# Minibinder variants against DNA ligase-1

Target, DNA ligase-1: MLNRRSLLLAAFGLAIAPAALSREAAPSLMLAETYRPGMSLADYWVSEKYDGVRAYWDGRQLWTRGGERIVAPAWFTAPLPKQPLDGELWAGRGRFSHAVSTARNQTPNDVAWHEMRFMAFDLPTQPGDFTARLAALRKLLPVTDAPWVVPVPQERATTHEALQALLDKTVKMGGEGLMLHRGASLYKGERGNDLLKVKPYEDAEARVIEHLPGKGRHSSRLGALVVETPEGKRFRLGTGLTDAERENPPAIGTWVTYRYNGLTAKGLPRFARFMRVREG

Starting minibinder: MIEILIVPKEIIEKLKGGKPVEPGKPKYLNVSEDATVYFLLEKDDGKPVLTFSIEINDKFYEAEIYDVPENVSLEQIKEVAKDLIKLIKK

Here is the predicted structure of the unmutated complex.
């Protein structure tokens, strides 16, 4: 007589929730203020300001300032040390949009990543002031056979005249500007005067409140954005938009970054021009 | 509010090239006793743009000129600025 050995185990497949439902806290990064003429330069290091994507290396993974994971090819991150690095993912001068699109792609484009460099400028967990952290960074980098991992060149700031000359030269060569980093500063994950940006323009953010129709060369597309600052000042952004952005402009209510040079007597930005939709 | 000027073609045509002005920073133009004038020559998306900022009697004006020759001279920029002041005062 046949004995049936039938034990049916219902394998209950657990659905693994995607890791994308769990957000990591944003890295605690040192953030810059704007350089003001007339301040003392006595204890500052100067470097080029790289226009790319701020990237925090935690020893295992790259993170944006906002705490989004940067998915790089394994070959790009393999030579990075286990010690955390603070730096900029950079695609060369004038190539901010390429750097952003490359860094934000969750399926890394290998060809695009070959054009990227990690410009390392600080060691967030290294003890000591910036001058000591810079010395440690110079011993840690460069890594042999990894030319895309670059320790940012730093020089002592000297005079305001020399700083201005270096800024003018950098901008003429297509660079964005300079950074000043106070030599005696400790690494603090906050905005302060220990890190200063030096640019030939100011930037700020405002909310789009109106679209104005185009005329002449921009007939049938956006002519300008009307924007409002948090302080309630209103003005137009009529330049800085690509043809594609004029066809599909930032929606009303969107925050945008603009650049300007000085203020009118009534506090309105002179030469205000669109840069980008605000990242964040 | 800053008023945006529509620049007539005959004024734009005065920008014919010459000894280059370095782009990047606004420069003050001493072209009028009763107007404060700055210009900015800058590349935007690879294309040169010349912008004027003009202040007369607490009113503010901007003019944006596209497709500017790469090698515009300071003398040409000053001539355009004077024409824009005349346009405002009409």
């Amino acid at each position: 007589m046949l004995n049936r050995r039938s034990l049916l185990l219902a394998a209950f497949g657990l659905a693994i929730a995607p890791a994308a439902l769990s957000r990591e806290a944003a890295p605690s990064l040192m953030l810059a203020e704007t350089y003001r003429p007339g301040m003392s330069l006595a204890d500052y290091w100067v470097s080029e300001k790289y226009d790319g994507v701020r990237a925090y290396w935690d020893g295992r993974q790259l993170w944006t300032r906002g705490g989004e994971r940067i998915v790089a090819p394994a070959w790009f991150t393999a030579p990075l040390p286990k010690q955390p690095l603070d730096g900029e993912l950079w695609a060369g001068r004038g190539r901010f949009s390429h750097a952003v699109s490359t860094a934000r792609n969750q399926t890394p484009n290998d060809v695009a990543w070959h054009e990227m460099r990690f410009m390392a400028f600080d060691l967030p967990t290294q003890p000591g002031d910036f001058t000591a952290r810079l010395a440690a960074l110079r011993k840690l980098l460069p890594v042999t056979d990894a030319p895309w991992v670059v320790p940012v060149p730093q020089e002592r700031a000297t005079t305001h005249e020399a700083l201005q000359a270096l800024l003018d030269k950098t901008v003429k060569m297509g660079g964005e500007g300079l950074m000043l980093h106070r030599g005696a500063s400790l690494y603090k994950g906050e905005r302060g005067n220990d890190l200063l940006k030096v640019k030939p323009y100011e930037d700020a953010e405002a909310r789009v409140i109106e679209h104005l129709p185009g005329k002449g060369r921009h007939s049938s597309r956006l002519g300008a954005l009307v924007v409002e600052t948090p302080e309630g000042k209103r003005f137009r952004l009529g330049t800085g938009l690509t043809d594609a952005e004029r066809e599909n402009p930032p929606a009303i209510g969107t925050w945008v970054t603009y650049r300007y040079n000085g203020l009118t007597a009534k506090g309105l930005p002179r030469f205000a021009r669109f840069m980008r939709v605000r990242e964040g | 509010m800053i008023e945006i000027l529509i620049v007539p073609k005959e004024i734009i045509e005065k920008l014919k090239g010459g000894k280059p002005v370095e782009p990047g920073k606004p420069k003050y133009l001493n072209v009028s006793e009763d107007a404060t004038v700055y210009f900015l020559l800058e590349k935007d998306d690879g294309k040169p743009v010349l912008t004027f900022s003009i202040e007369i009697n607490d009113k503010f004006y901007e003019a944006e000129i596209y497709d500017v020759p790469e090698n515009v001279s300071l003398e040409q920029i000053k001539e355009v600025a004077k024409d824009l002041i005349k346009l405002i005062k009409k």

All structures and binding effects described here were computed, not measured.

## 1. E55W

Binder E55, on the second strand, formed a salt bridge with target R270. With E55W, predicted affinity fell sharply. The candidate could not be placed reliably on the target; the lost charge, the added bulk or both may have been responsible.

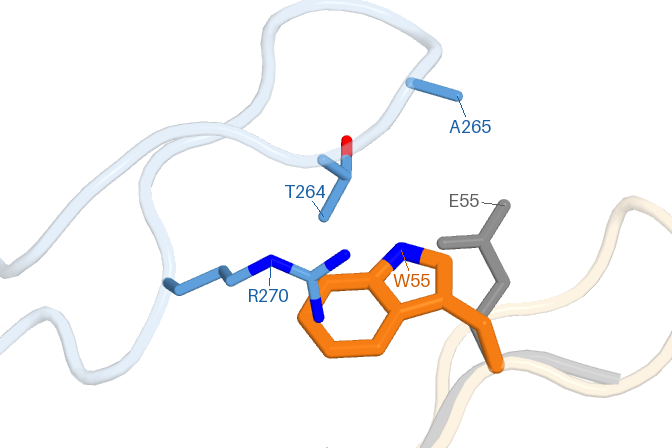
E55W overlaid on the earlier pose, with the old side chain gray, the new one orange, and target T264, A265 and R270 blue. Only one of the repeated predictions is pictured each time, with dashes for its possible hydrogen bonds; the discussion ignores those that don't recur across predictions.

## 2. I4D+E55F

This candidate changed binder I4, a loop residue resting against target R236, along with E55, the partner of target R270. It ranked far below the incumbent, still the starting design. No dependable binding mode emerged, and the effects of the two edits could not be separated.

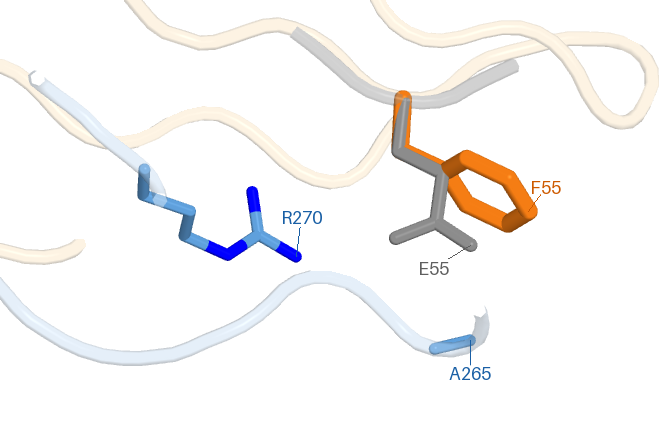
E55F overlaid on the earlier pose, near target A265 and R270.

## 3. E42Q+E55I

These edits neutralized binder E42, which paired with target R259 and R273 from the first strand, and E55, which paired with target R270. They were predicted to weaken binding greatly. The pose was uncertain, but removing acids opposite a cluster of arginines plausibly cost electrostatic attraction.

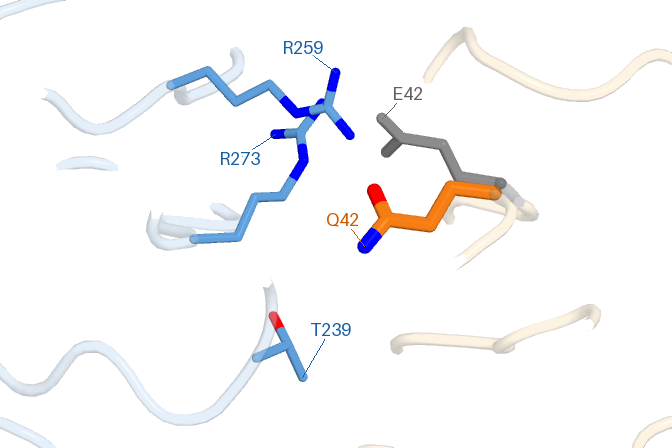
E42Q overlaid on the earlier pose, near target T239, R259 and R273.

## 4. Y38S

Binder Y38, on the first strand, lay against target R270 and F271. Predicted affinity rose with serine there, and Y38S became the incumbent.

S38 kept the contact with F271 and hydrogen-bonded to R270. Elsewhere, binder E64 and D67 gained salt bridges to target R236 and R217, respectively, and binder D44 bonded to the backbone of target L241, while binder E55 lost its bridge to R270. The smaller side chain may have let the binder settle more favorably across the site.

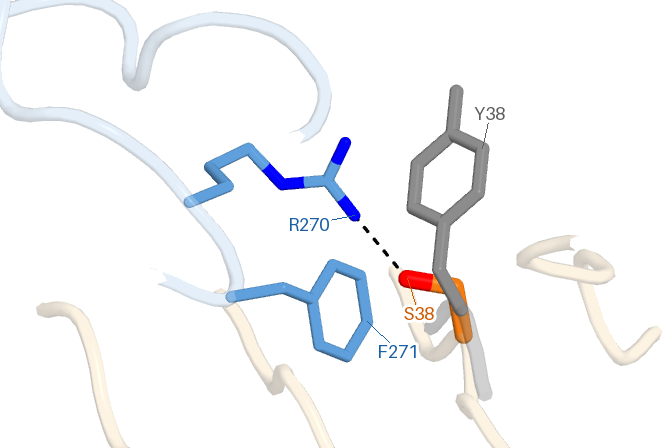
Y38S beside target R270 and F271.

## 5. E55W

E55W was tried on the new incumbent, where binder E55 only grazed target A265. The candidate ranked far lower and had no reliable pose. Since the bridge to target R270 was already absent, its loss could not explain this result. Poor tolerance of a large hydrophobic side chain would fit all the candidates with tryptophan, phenylalanine or isoleucine here.

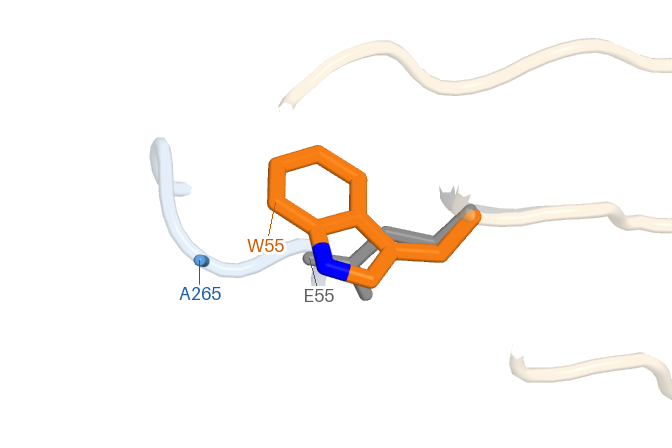
E55W overlaid on the earlier pose, near target A265.

## 6. L40I+E64D

Binder L40 sat against target F271 and R273, while E64, on the third strand, bridged to target R236 and lay along G238 and T239. Predicted affinity fell steeply when both were edited, and the new contacts could not be assigned with confidence. Branching nearer the backbone at 40 or a shorter reach at 64 might have spoiled the fit, although both edits were chemically conservative.

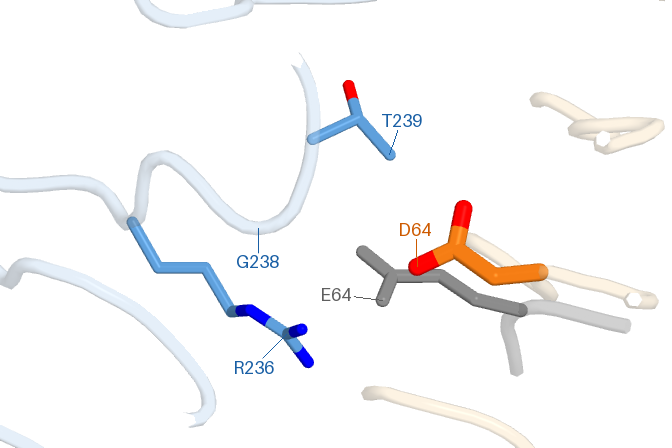
E64D with target R236, G238 and T239.

## 7. D45L+S53F

Binder loop residue D45 touched target T242 and bonded to the backbone of D243, close to that residue's like charge. Binder S53 hydrogen-bonded to target R270 and contacted F271. Replacing both was predicted to weaken binding severely. No trustworthy pose resulted; lost hydrogen bonds or crowding by the phenylalanine were possible causes.

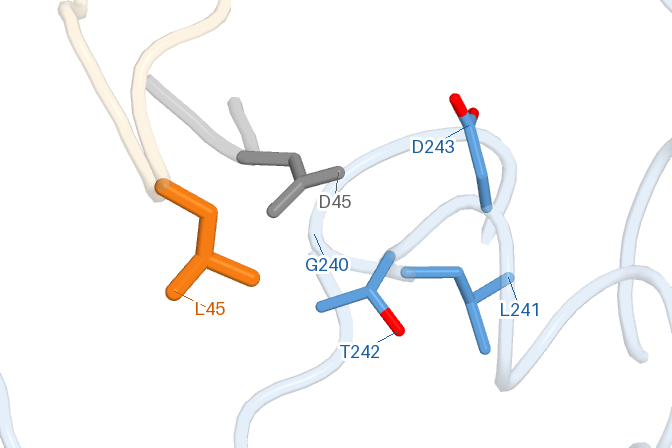
D45L overlaid on the earlier pose, near target G240, L241, T242 and D243.

## 8. D45R+V49H

Here the charge of binder D45 was reversed beside target D243, and binder V49, which only brushed target T239, became histidine. The candidate ranked lower than the incumbent.

R45 formed a salt bridge with target E245 and bonded to the G240 backbone, and H49 leaned on T239. However, binder D44 lost its hold on T239 and G240, and binder E42 its bridge to target R259. These losses may have outweighed the gains.

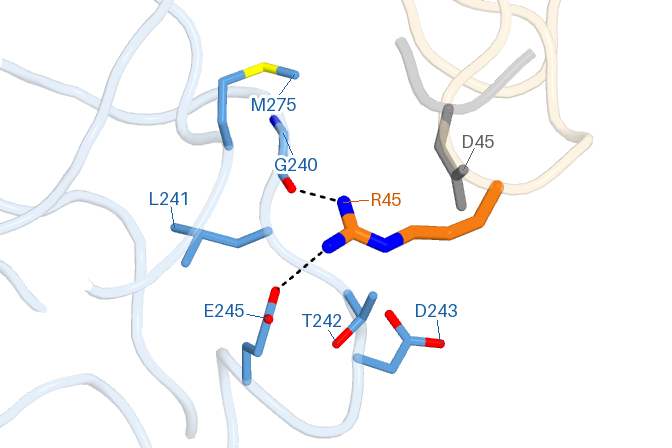
D45R with target G240, T242, D243 and E245.

## 9. I4Q+I6E

Two binder loop isoleucines became polar: I4, which rested on target R236, and I6, which had no lasting target contact. The edits were predicted to strengthen binding, and both joined Y38S in the incumbent.

Q4 stayed against R236 and added a hydrogen bond to it, while E6 formed a salt bridge with target K215. Binder E62 lost its bond to the target F271 backbone. Polar partners probably suited this basic patch, though neither edit was tested alone.

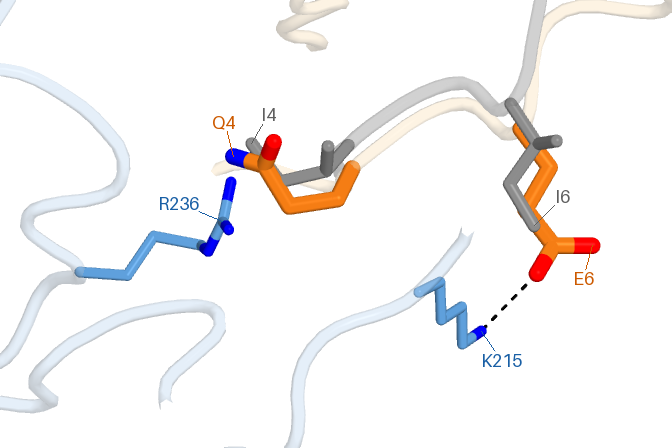
I4Q+I6E with target K215 and R236.

## 10. K47Q

Binder K47, on the second strand, paired with target D243 but also sat near the like charge of target R217. Predicted affinity fell with glutamine. Q47 made only glancing contact with R217 and had no salt bridge, suggesting that lysine's favorable contacts had been worth more than any repulsion cost.

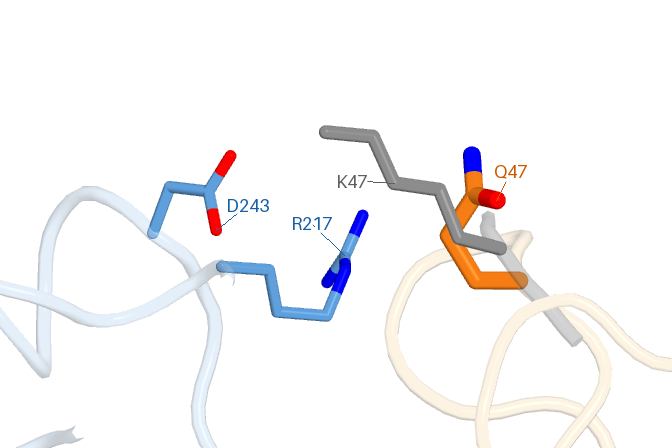
K47Q with target R217 and D243.

## 11. L41M+Y66E

Binder L41 had no consistent target contact, whereas loop residue Y66 lay against target R217 and H218 and bonded to the G238 backbone. The double edit ranked lower.

M41 remained out of contact, and E66 bridged to R217 and hydrogen-bonded to H218. The binder also shifted, and its E42 lost the bridge to target R259. The new polar contacts may not have made up for tyrosine's ring and backbone bond, though L41M could also have contributed.

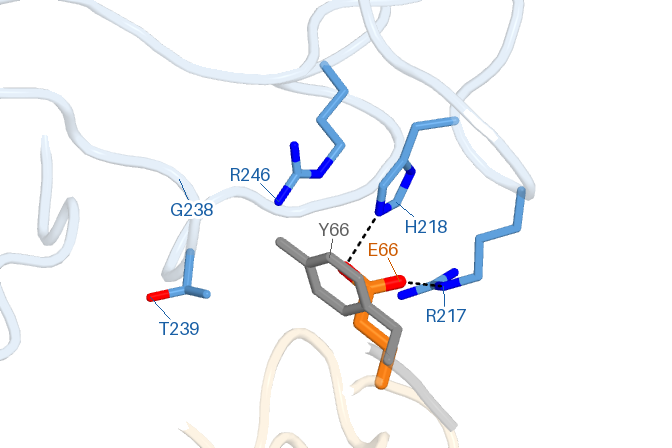
Y66E with target R217, H218 and G238.

## 12. Y28W+F39V

Binder Y28 hydrogen-bonded to target R270 from a loop, and binder F39 skimmed target F271. Editing both lowered predicted affinity.

W28 lay against target P37, H160 and Q164 instead, while V39 still scarcely reached F271. Binder S38 also lost its bond to R270, although binder E55 regained its bridge there. Disturbed hydrogen bonding around R270 was one possible cause, and an effect of V39 on the binder's fold another.

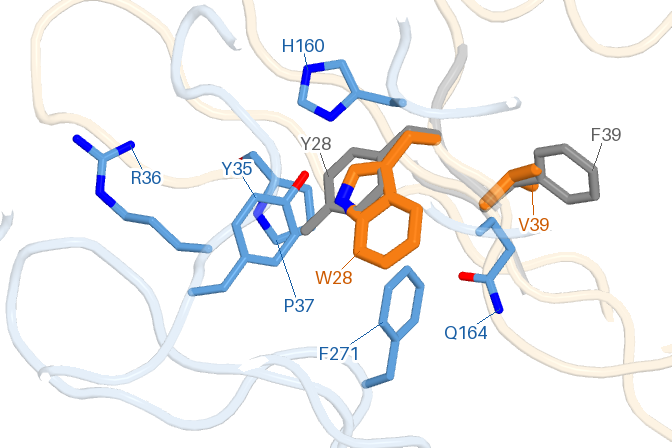
Y28W+F39V with the old binder overlaid on the new pose, near target P37, H160, Q164 and F271.

## 13. D45N+S53V

Before these edits, binder D45 contacted target T242 and the D243 backbone, and binder S53 touched target F271. The pair was predicted to weaken binding.

N45 kept T242 and hydrogen-bonded to D243 without the charge clash, and V53 still met F271. These local contacts did not explain the decline. Losses elsewhere, between binder E42 and target R259 and between binder E64 and target T239, may have mattered.

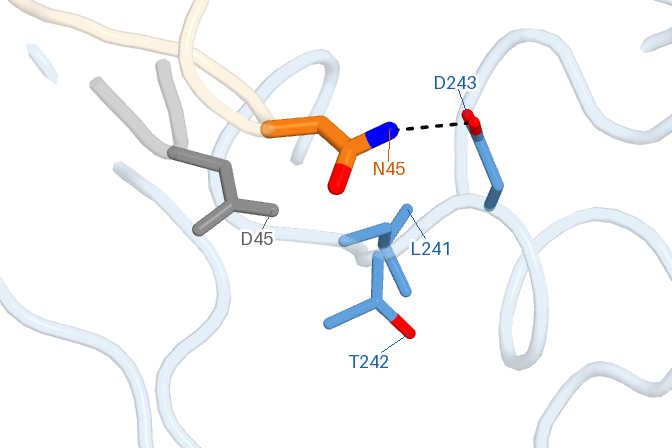
D45N with target L241, T242 and D243.

## 14. D44Y+E64I

Binder D44 touched target T239, bonded to the G240 and L241 backbone, and bridged to R246. Binder E64 paired with target R236 and lay along G238 and T239. With both acids replaced, the candidate ranked higher and became the incumbent.

Y44 covered T239 and G240, and I64 covered G238 and T239. Nonpolar packing over this glycine-containing target loop apparently outweighed the lost polar bonds, perhaps because charged groups are costly to strip of water. Neither edit could be credited separately.

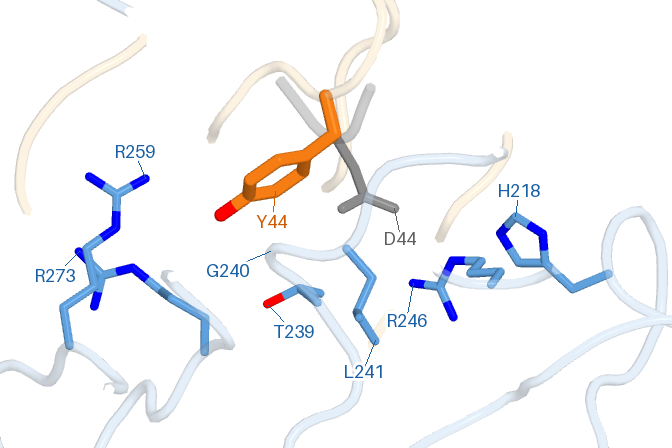
D44Y with target T239, G240, L241 and R246.

## 15. F39V+Y44F

This candidate shrank binder F39, marginally in contact with target F271, and removed the hydroxyl from binder Y44, which lay over target T239 and G240. Predicted affinity fell.

V39 stayed marginal, and F44 kept its contacts and added target R273, so the interface offered no clear explanation. The hydroxyl may have mattered, but F39V had also appeared in lower-ranked candidate 12.

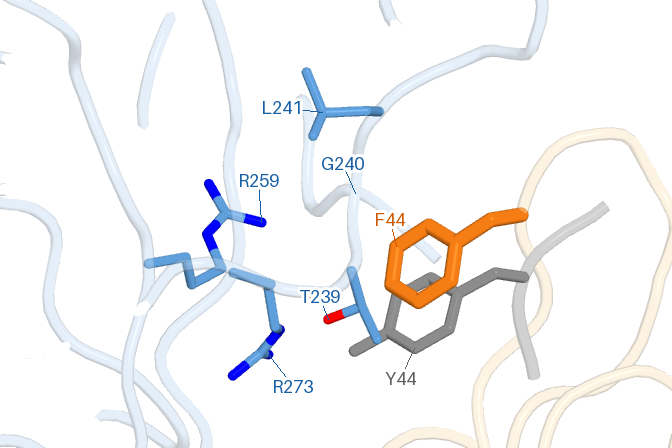
Y44F with target T239, G240 and R273.

## 16. K47Y+E62Y

Tyrosines replaced binder K47, now resting against target R217 despite their like charges, and binder E62, which hardly reached target F271. The candidate ranked below the incumbent.

Y47 stayed against R217, while Y62 contacted target R270 and bonded to the backbone of P269 and F271. Binder S53 lost its hydrogen bond to R270, a possible cost, but the contacts otherwise left the result unexplained.

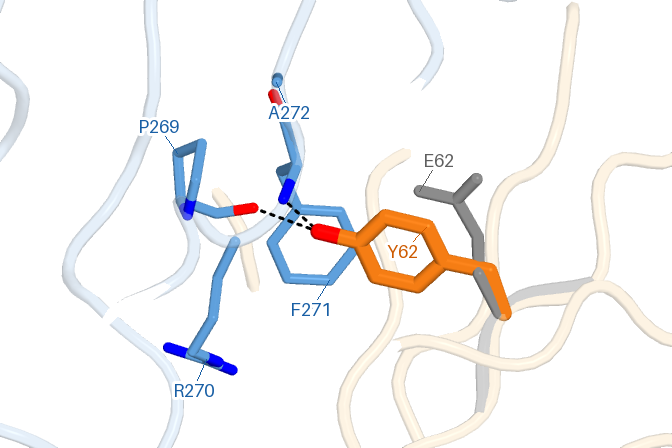
E62Y with the old binder overlaid on the new pose, near target P269, R270 and F271.

## Final design and target preferences

The best design was candidate 14, which carried I4Q+I6E+Y38S+D44Y+E64I. It ranked far higher than the start, and its interface was predicted with confidence.

Final sequence: MIEQLEVPKEIIEKLKGGKPVEPGKPKYLNVSEDATVSFLLEKYDGKPVLTFSIEINDKFYEAIIYDVPENVSLEQIKEVAKDLIKLIKK

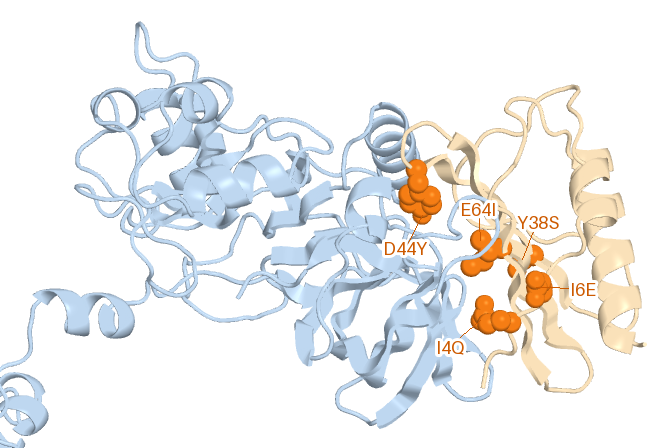
The final complex, with the target pale blue, the binder pale orange, and side chains that differ from the start as orange spheres.

The predictions favored a binder that surrounded target F271 with P26, S38, L40, T51 and S53, the small serines also hydrogen-bonding to target R270. Over the target's G238–G240 loop, they favored uncharged packing from binder Y44 and I64 together, with Y66 bonding to the backbone. Binder acids E6, E42 and D67 met target K215, R273 and R217, respectively, and neutral, polar Q4 lay against target R236.

The predictions disfavored large hydrophobic residues at binder position 55 and glutamine at 47. Every candidate that replaced binder F39, D45, S53 or Y66 also ranked lower, and L40I+E64D far lower, though all of these involved paired edits. Adding a salt bridge or removing a like-charge contact did not reliably raise predicted affinity, particularly when existing contacts were lost along the way.